Designing an antibody against a Ceratobasidium theobromae putative effector

Let us begin with a phenylalanine. It sits in a loop of our target, a putative effector protein from Ceratobasidium theobromae, and side chains from both halves of our starting antibody Fv gather around its ring.

Here is the target: MQLINFLAFVGTSFLALGGVQAAENFRATCKDIKLKSNTVLQASCQKADGKYSSSSLDLNKCIVNNNWKLQCQANGNFGNSCRNCSYQDFGALYCYCDPGSNFASINLDTCIGNNNGQLFCFL

And here is the starting design: VH: EVQLVQSGAEVKKPGSSVKVSCKASGYTFTSSVIHWVRQAPGQGLEWIGYIEPLNDEAKYAQKFQGRVTLTSDKSTSTAYMELSSLRSEDTAVYYCARHNVTNPSWDVWGQGTTVTVSS VL: DIQMTQSPSSLSASVGDRVTITCRASEHPPRLTSWYQQKPGKVPKLLIYNAHSLAEGVPSRFSGSGSGTDFTLTISSLQPEDVATYYCQHSFLGPYTFGQGTRLEIK

Predicted starting complex, target first:
């Protein structure tokens, strides 16, 4: 969803606006992205005033493991069944998940946004 | 069906530039990365760089720094590779490939564009 | 910069043979090595991703293995249509380096 109208779409795109409102696709406005402790996403994210602030988000709040399919879901607690997770190029999260420690992945831009410098679950 | 369709063959003189297009269809263009690879006659695959349509970020192999520009146009779902200051050793087939970021794979390749550089 | 070195450079085998191609990374990469097949005159085709995972539509005679710096593509029973050049590729954080290729022919 791109930012098209002033009210309905303001938070869906980072266009030549004077800062960042709540938006999906956190990678458009965040940098220095890394994963800690298997489940905690960290990044430096742009605020509405154009400045960057450090933010952390426990991805258990945003992601579920459904039989090796990682999906966006509030409080999905994927970390209970997924291990050896890593943040990959271009916003992918790669994990090995129960049952059987099988490979699973998700594009984090589908679930994670930036609200005025703070990572949040965009569900 | 996911497809990458590239522009047609080019014959160029040394010192000129070439711009190859790669039109994507069948998927959300901004959800993937487009890599460019070339293959000189009888040679192996050589990575040139990528363009990420989501944020217009490009990266280049060191060999091509300063001569290549990778861009994309979200409105037409098209990636472009421009290579300047052409030499005879730039004669190759140039491919675009989709990087499916949720699998660490380049699962869809364009048909290739032959660029011939001759005097 | 990770370099990928394939062995052998060329290989000739009979239909039905077990064929093994190896790829060595210059550093300890993550398990994000891919294998591609390129038949003469054709575009490259993905066979294996994440070192072990078979791409969709790839025959089960192909398999990938490896850990640390050493990765292997195996064809359990060579078929005539497997004549191709095979490439390994490092696919974790650029540069996205290809091996030099292994040309496979039928005796």
């Amino acid at each position: 969803m791109q930012l098209i109208n002033f009210l309905a779409f303001v938070g869906t795109s980072f266009l030549a606006l004077g800062g960042v409102q709540a938006a999906e696709n956190f990678r458009a406005t965040c940098k220095d992205i890394k994963l800690k402790s298997n489940t905690v996403l960290q990044a430096s994210c742009q605020k509405a005033d154009g400045k960057y602030s450090s933010s952390s988000l426990d991805l258990n709040k945003c992601i579920v493991n459904n039989n090796w399919k990682l999906q966006c879901q509030a409080n999905g607690n994927f970390g209970n069944s997924c291990r050896n997770c890593s943040y990959q190029d271009f916003g992918a999260l790669y994990c090995y998940c129960d049952p059987g420690s099988n490979f699973a992945s998700i594009n984090l831009d589908t679930c994670i946004g930036n609200n005025n410098g703070q990572l949040f679950c965009f569900l | 069906e996911v497809q990458l369709v590239q522009s047609g063959a080019e014959v160029k003189k040394p010192g000129s530039s070439v711009k190859v297009s790669c039109k994507a269809s069948g998927y959300t263009f901004t959800s993937s990365v487009i890599h460019w690879v070339r293959q000189a006659p009888g040679q192996g695959l050589e990575w040139i760089g990528y363009i990420e349509p989501l944020n217009d970020e490009a990266k280049y192999a060191q060999k091509f720094q300063g001569r290549v520009t990778l861009t994309s146009d979200k409105s037409t779902s098209t990636a472009y590779m421009e290579l300047s200051s052409l030499r005879s050793e730039d004669t190759a087939v140039y491919y675009c490939a989709r990087h499916n970021v949720t699998n660490p794979s380049w699962d869809v390749w364009g048909q290739g564009t032959t660029v011939t550089v001759s005097s | 910069d990770i370099q990928m070195t394939q062995s052998p450079s060329s290989l000739s085998a009979s239909v039905g043979d077990r064929v093994t191609i190896t790829c060595r990374a210059s550093e300890h990469p993550p398990r994000l090595t891919s294998w591609y097949q390129q038949k003469p005159g054709k575009v490259p085709k993905l066979l294996i991703y994440n070192a072990h995972s078979l791409a969709e539509g790839v025959p089960s005679r192909f398999s990938g293995s490896g850990s640390g710096t050493d990765f292997t593509l195996t064809i359990s029973s060579l078929q005539p249509e497997d004549v191709a050049t095979y490439y390994c590729q490092h696919s974790f954080l650029g540069p996205y380096t290809f091996g030099q290729g292994t040309r496979l022919e039928i005796k």

Computation, rather than experiment, supplies every structure and decides whether a swap helps, harms or leaves binding alone. We compare each mutant with the best design so far, which we call the reference. Antibody residues are marked VH or VL, unmarked residues belong to the target, and numbering runs sequentially along each chain.

1. VH N103K, in CDR-H3, is predicted to be neutral. The asparagine only grazes Y94 and S105, and the lysine finds no lasting partner, so there seems to be little lost or gained. We keep the starting design.

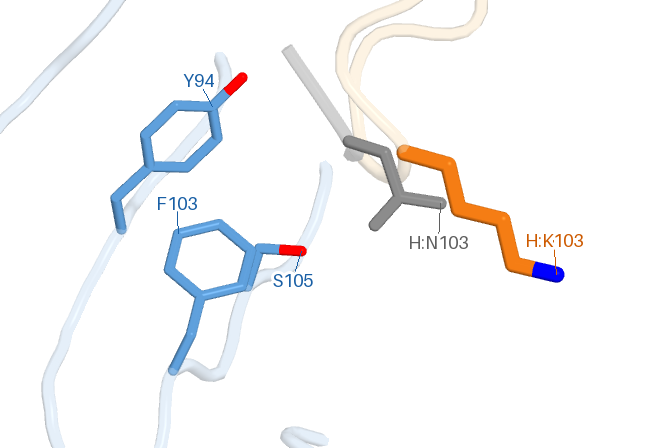
VH N103K near Y94, F103 and S105, with the old side chain gray, the new one orange and target residues blue. Dashes in these pictures mark polar contacts in a single prediction; some don't hold up in repeat predictions, and the text doesn't count them.

2. Combining VH V101I in CDR-H3 with VL F92E in CDR-L3 gives a better predicted binder. Isoleucine, one carbon larger than valine, still rests against F90, our phenylalanine, and N107, while its backbone gains a hydrogen bond to Y94. The glutamate largely gives up the old ring's contact with Q88. A snugger CDR-H3 may explain the gain, but we cannot separate the swaps. Both enter the reference.

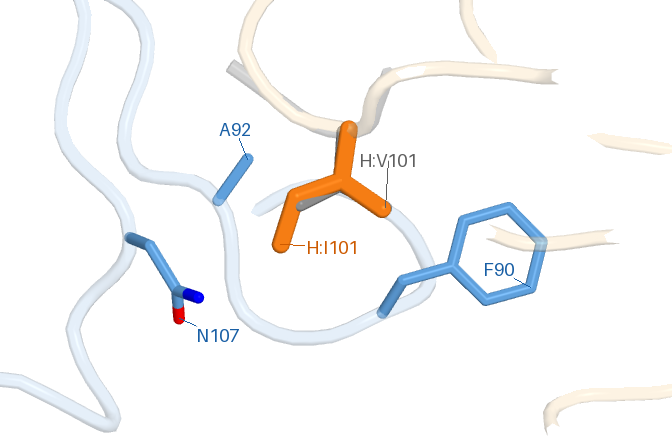
VH V101I beside F90, A92 and N107.

3. With VH N55Q, in CDR-H2, the modelled interaction is essentially unchanged. Asparagine skims the helical residues R27 and A28, whereas the longer glutamine settles against R27. Other contacts appear, but VL Y96 lets go of D89 and F90, so the changes may cancel. The reference stands.

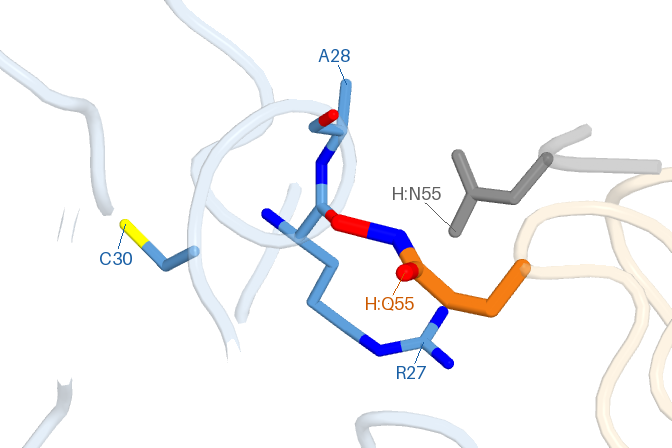
VH N55Q with R27, A28 and C30.

4. The mutant carrying VL R31Y in CDR-L1 and VL L93Y in CDR-L3 is predicted to bind about as well as the reference. VL Y31 only brushes target Y96, much as the arginine does, and VL Y93 trades leucine's packing against Q88 for glancing contacts. Neither ring appears to find a seat, and we keep neither.

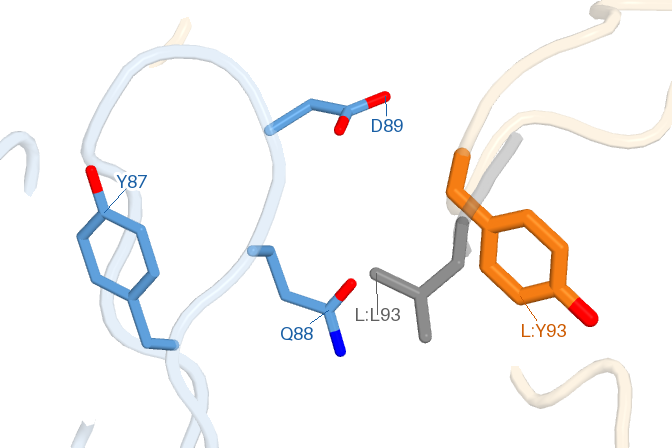
VL L93Y alongside Y87, Q88 and D89.

5. VH N55Y is predicted to strengthen binding. Where asparagine hardly reaches the helix, tyrosine lies against R27 and A28 and hydrogen-bonds to D109. Recall that glutamine reaches R27 without benefit, so the advantage probably comes from pairing a broad ring with a polar tip. This mutant becomes the reference.

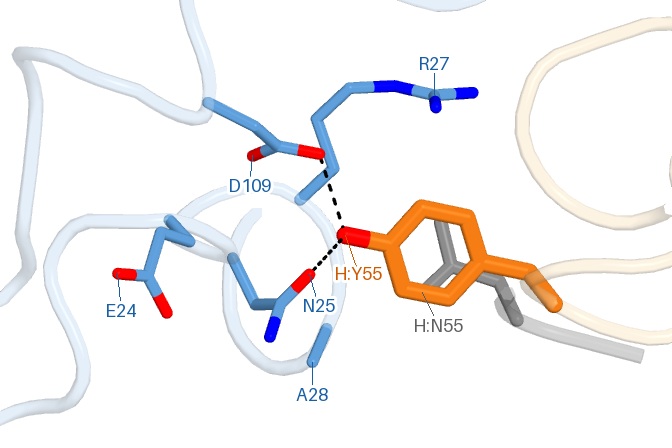
VH N55Y among N25, R27, A28 and D109.

6. Together, VH E52W and VH Y55K, both in CDR-H2, make a far poorer predicted binder. Tryptophan touches R27 and F90 but cannot reproduce the glutamate's salt bridge to R27. Lysine loses the tyrosine's packing and its bond to D109, and places a positive charge near the arginine. Either swap could be costly, and we discard both.

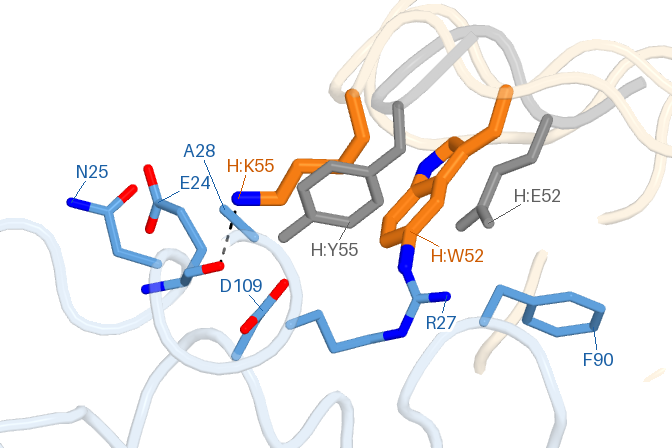
VH E52W and VH Y55K with R27, A28, F90 and D109.

7. With VH H99Q and VH W106F, both in CDR-H3, the modelled interaction gets stronger. Glutamine preserves the histidine's contact with F90 and adds a hydrogen bond to Y94, while neither aromatic residue at VH 106 steadily touches the target. The flexible amide is the more visible explanation, although the smaller ring could help indirectly by shaping the loop. We carry both forward.

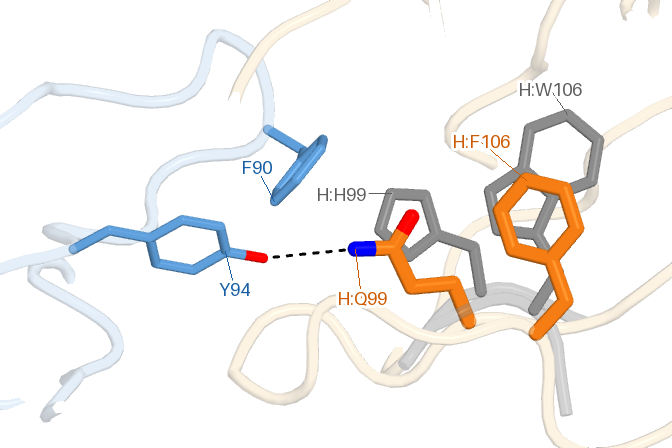
VH H99Q and VH W106F, shown with F90 and Y94.

8. Pairing VH Y55L with VL P30L, in CDR-L1, is predicted to weaken binding. Leucine still covers R27 and A28, but has no hydroxyl to bond with D109 or the A28 backbone. A salt bridge from VH E57 to R27 also disappears. These polar losses are a plausible cause, though removing the proline, which has no steady target contact, could alter its loop. We stay with the reference.

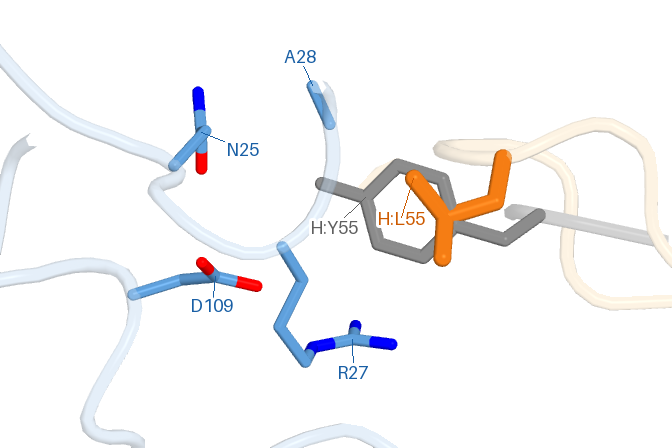
VH Y55L near N25, R27, A28 and D109.

9. The mutant with VH E52D and VH I101A is predicted to bind far more weakly. Both swaps shorten side chains that meet F90 in the reference, where the glutamate also pairs with R27 and the isoleucine meets N107. Lost reach is a reasonable guess, but this mutant cannot be placed reliably on the target, so we have no new contacts to check. We set it aside.

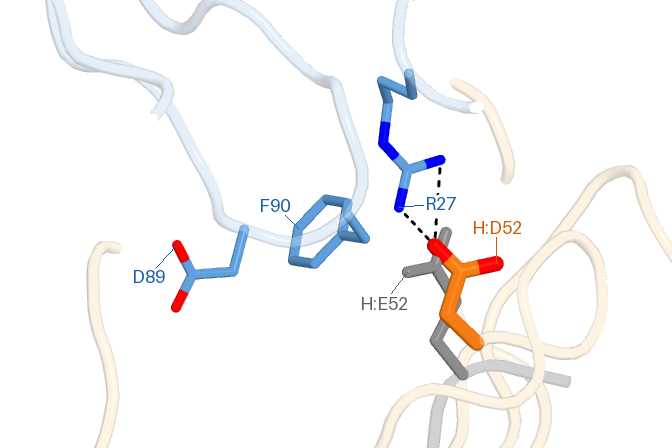
VH E52D with R27, D89 and F90.

10. VH I101L is predicted to be strongly deleterious. Leucine keeps the contact with F90, but the packing against N107 and the backbone hydrogen bond to Y94 are gone. Notice that these side chains are isomers. Shape therefore seems to matter here, with isoleucine's branch next to the backbone perhaps helping to position the loop. Isoleucine stays.

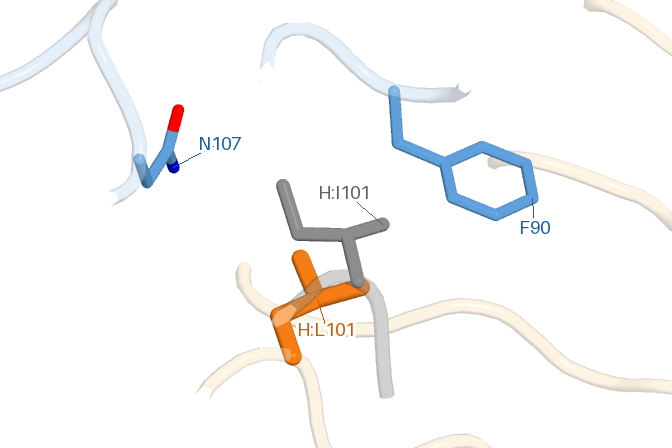
VH I101L beside F90 and N107.

11. VL R31W leaves predicted binding about where it is. Like arginine, tryptophan leans against target Y96, and it also reaches N84. The added contact brings no clear benefit, suggesting a tolerant position, and the reference keeps its arginine.

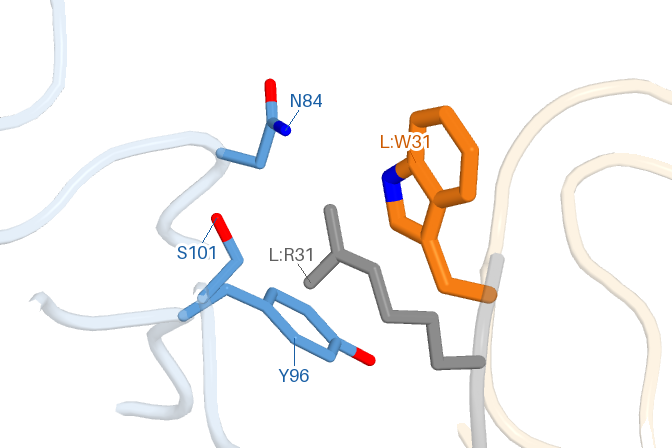
VL R31W near target N84, Y96 and S101.

12. When we make VH Y55A and VH I101V, the modelled interaction gets much weaker. Alanine lacks the ring and hydroxyl that engage R27, A28 and D109, and valine trims the side chain next to F90 and N107. The mutant's placement is too uncertain to tell us which contacts survive, and neither swap is kept.

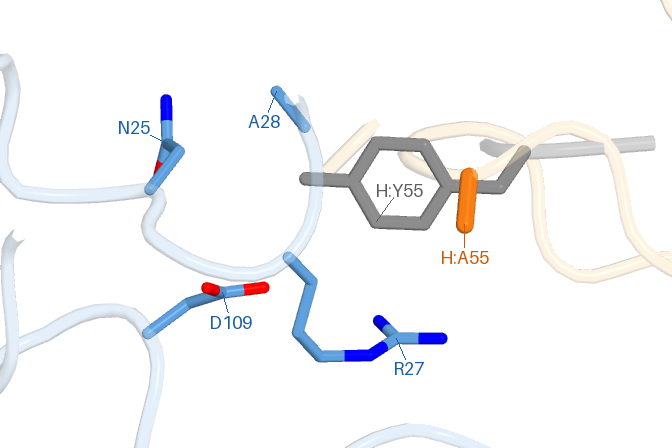
VH Y55A with N25, R27, A28 and D109.

13. The mutant combining VH Q99I with VL L32A, in CDR-L1, is a poorer predicted binder. Isoleucine still meets F90 but has no amide to bond with Y94. Alanine retains Y94 and F103 but falls short of target Y96. Elsewhere, VH T102 slips from I106 and N107, and VH E57 loses its salt bridge. Either swap may loosen the fit, so the reference is unchanged.

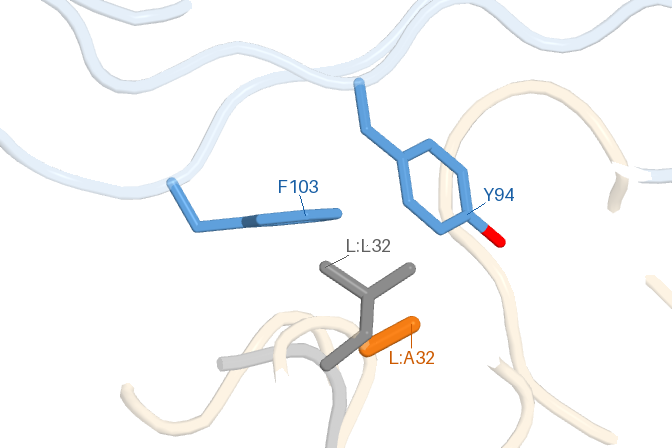
VL L32A by Y94 and F103, with the old binder overlaid on the new pose.

14. VH I101V together with VL P30L is predicted to weaken binding greatly. VL 30 remains without a steady partner, the valine holds none of the isoleucine's contacts, and VH V33 and VH Y50 both leave F90. Yet valine does reach F90 in the starting design, so this disruption may depend on the proline swap or on other changes made since. We keep the reference.

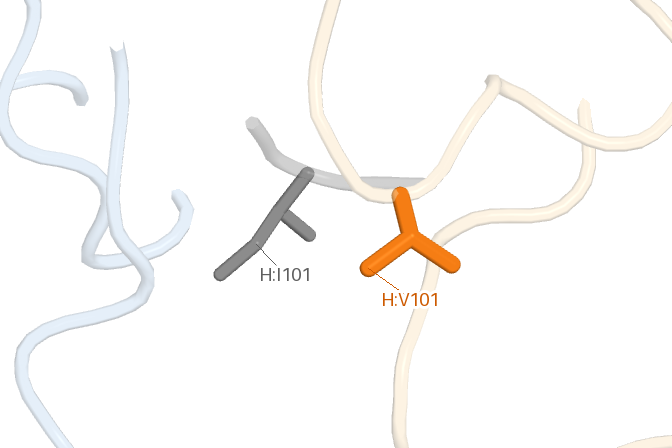
VH I101V, with the old binder overlaid on the new pose and no target residue near enough to draw.

15. The mutant with VH L54K, in CDR-H2, and VH N103K is predicted to bind more tightly. The leucine has no stable contact in the reference, whereas VH K54 hydrogen-bonds to N25 and forms a salt bridge with D109. VH K103 turns a faint contact with Y94 into a backbone hydrogen bond. Since VH N103K alone is neutral in the starting design, the new charge pair is the likelier cause, though both swaps may contribute here. We adopt both.

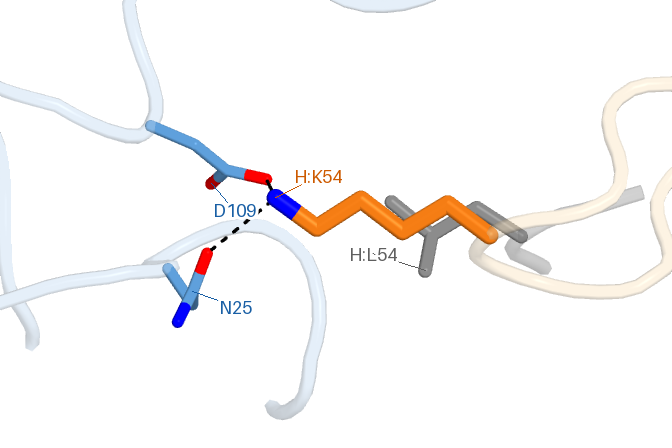
VH L54K beside N25 and D109.

That mutant is our best overall, and a far better predicted binder than the start. It carries VH L54K, N55Y, H99Q, V101I, N103K and W106F, together with VL F92E.

Here is the final design: VH: EVQLVQSGAEVKKPGSSVKVSCKASGYTFTSSVIHWVRQAPGQGLEWIGYIEPKYDEAKYAQKFQGRVTLTSDKSTSTAYMELSSLRSEDTAVYYCARQNITKPSFDVWGQGTTVTVSS VL: DIQMTQSPSSLSASVGDRVTITCRASEHPPRLTSWYQQKPGKVPKLLIYNAHSLAEGVPSRFSGSGSGTDFTLTISSLQPEDVATYYCQHSELGPYTFGQGTRLEIK

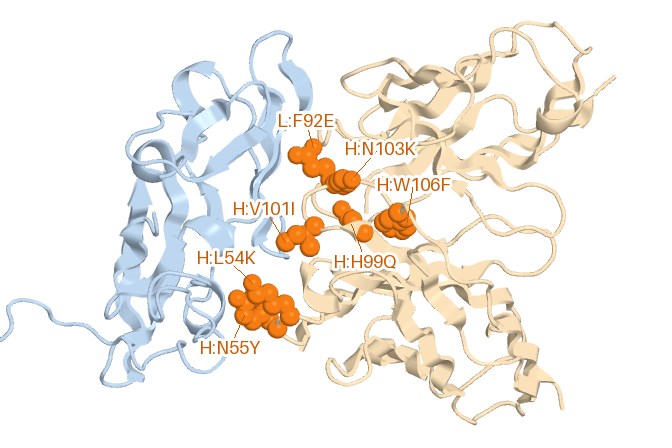
The final complex, with the target pale blue, the binder pale orange and side chains that differ from the start as orange spheres.

So what does this target want? The predictions favor enclosing F90 with VH V33, VH Y50, VH Q99 and VH I101, and offering Y94 hydrogen bonds from that glutamine and the CDR-H3 backbone. Nonpolar side chains at VH P104 and VL L32 cover the aromatic surface of Y94 and F103. Around the helices, they favor complementary charges, with glutamates at VH 52 and VH 57 for R27 and lysine at VH 54 for D109, plus a tyrosine at VH 55 that both packs and hydrogen-bonds.

Their clearest warning is against leucine at VH 101. Judging from paired swaps, they also discourage shrinking that isoleucine or VL L32, replacing VH E52 or VL P30, and giving up the hydrogen-bonding side chains of VH Y55 and VH Q99. Extra aromatic bulk at VL 31 or VL 93 brings no predicted advantage.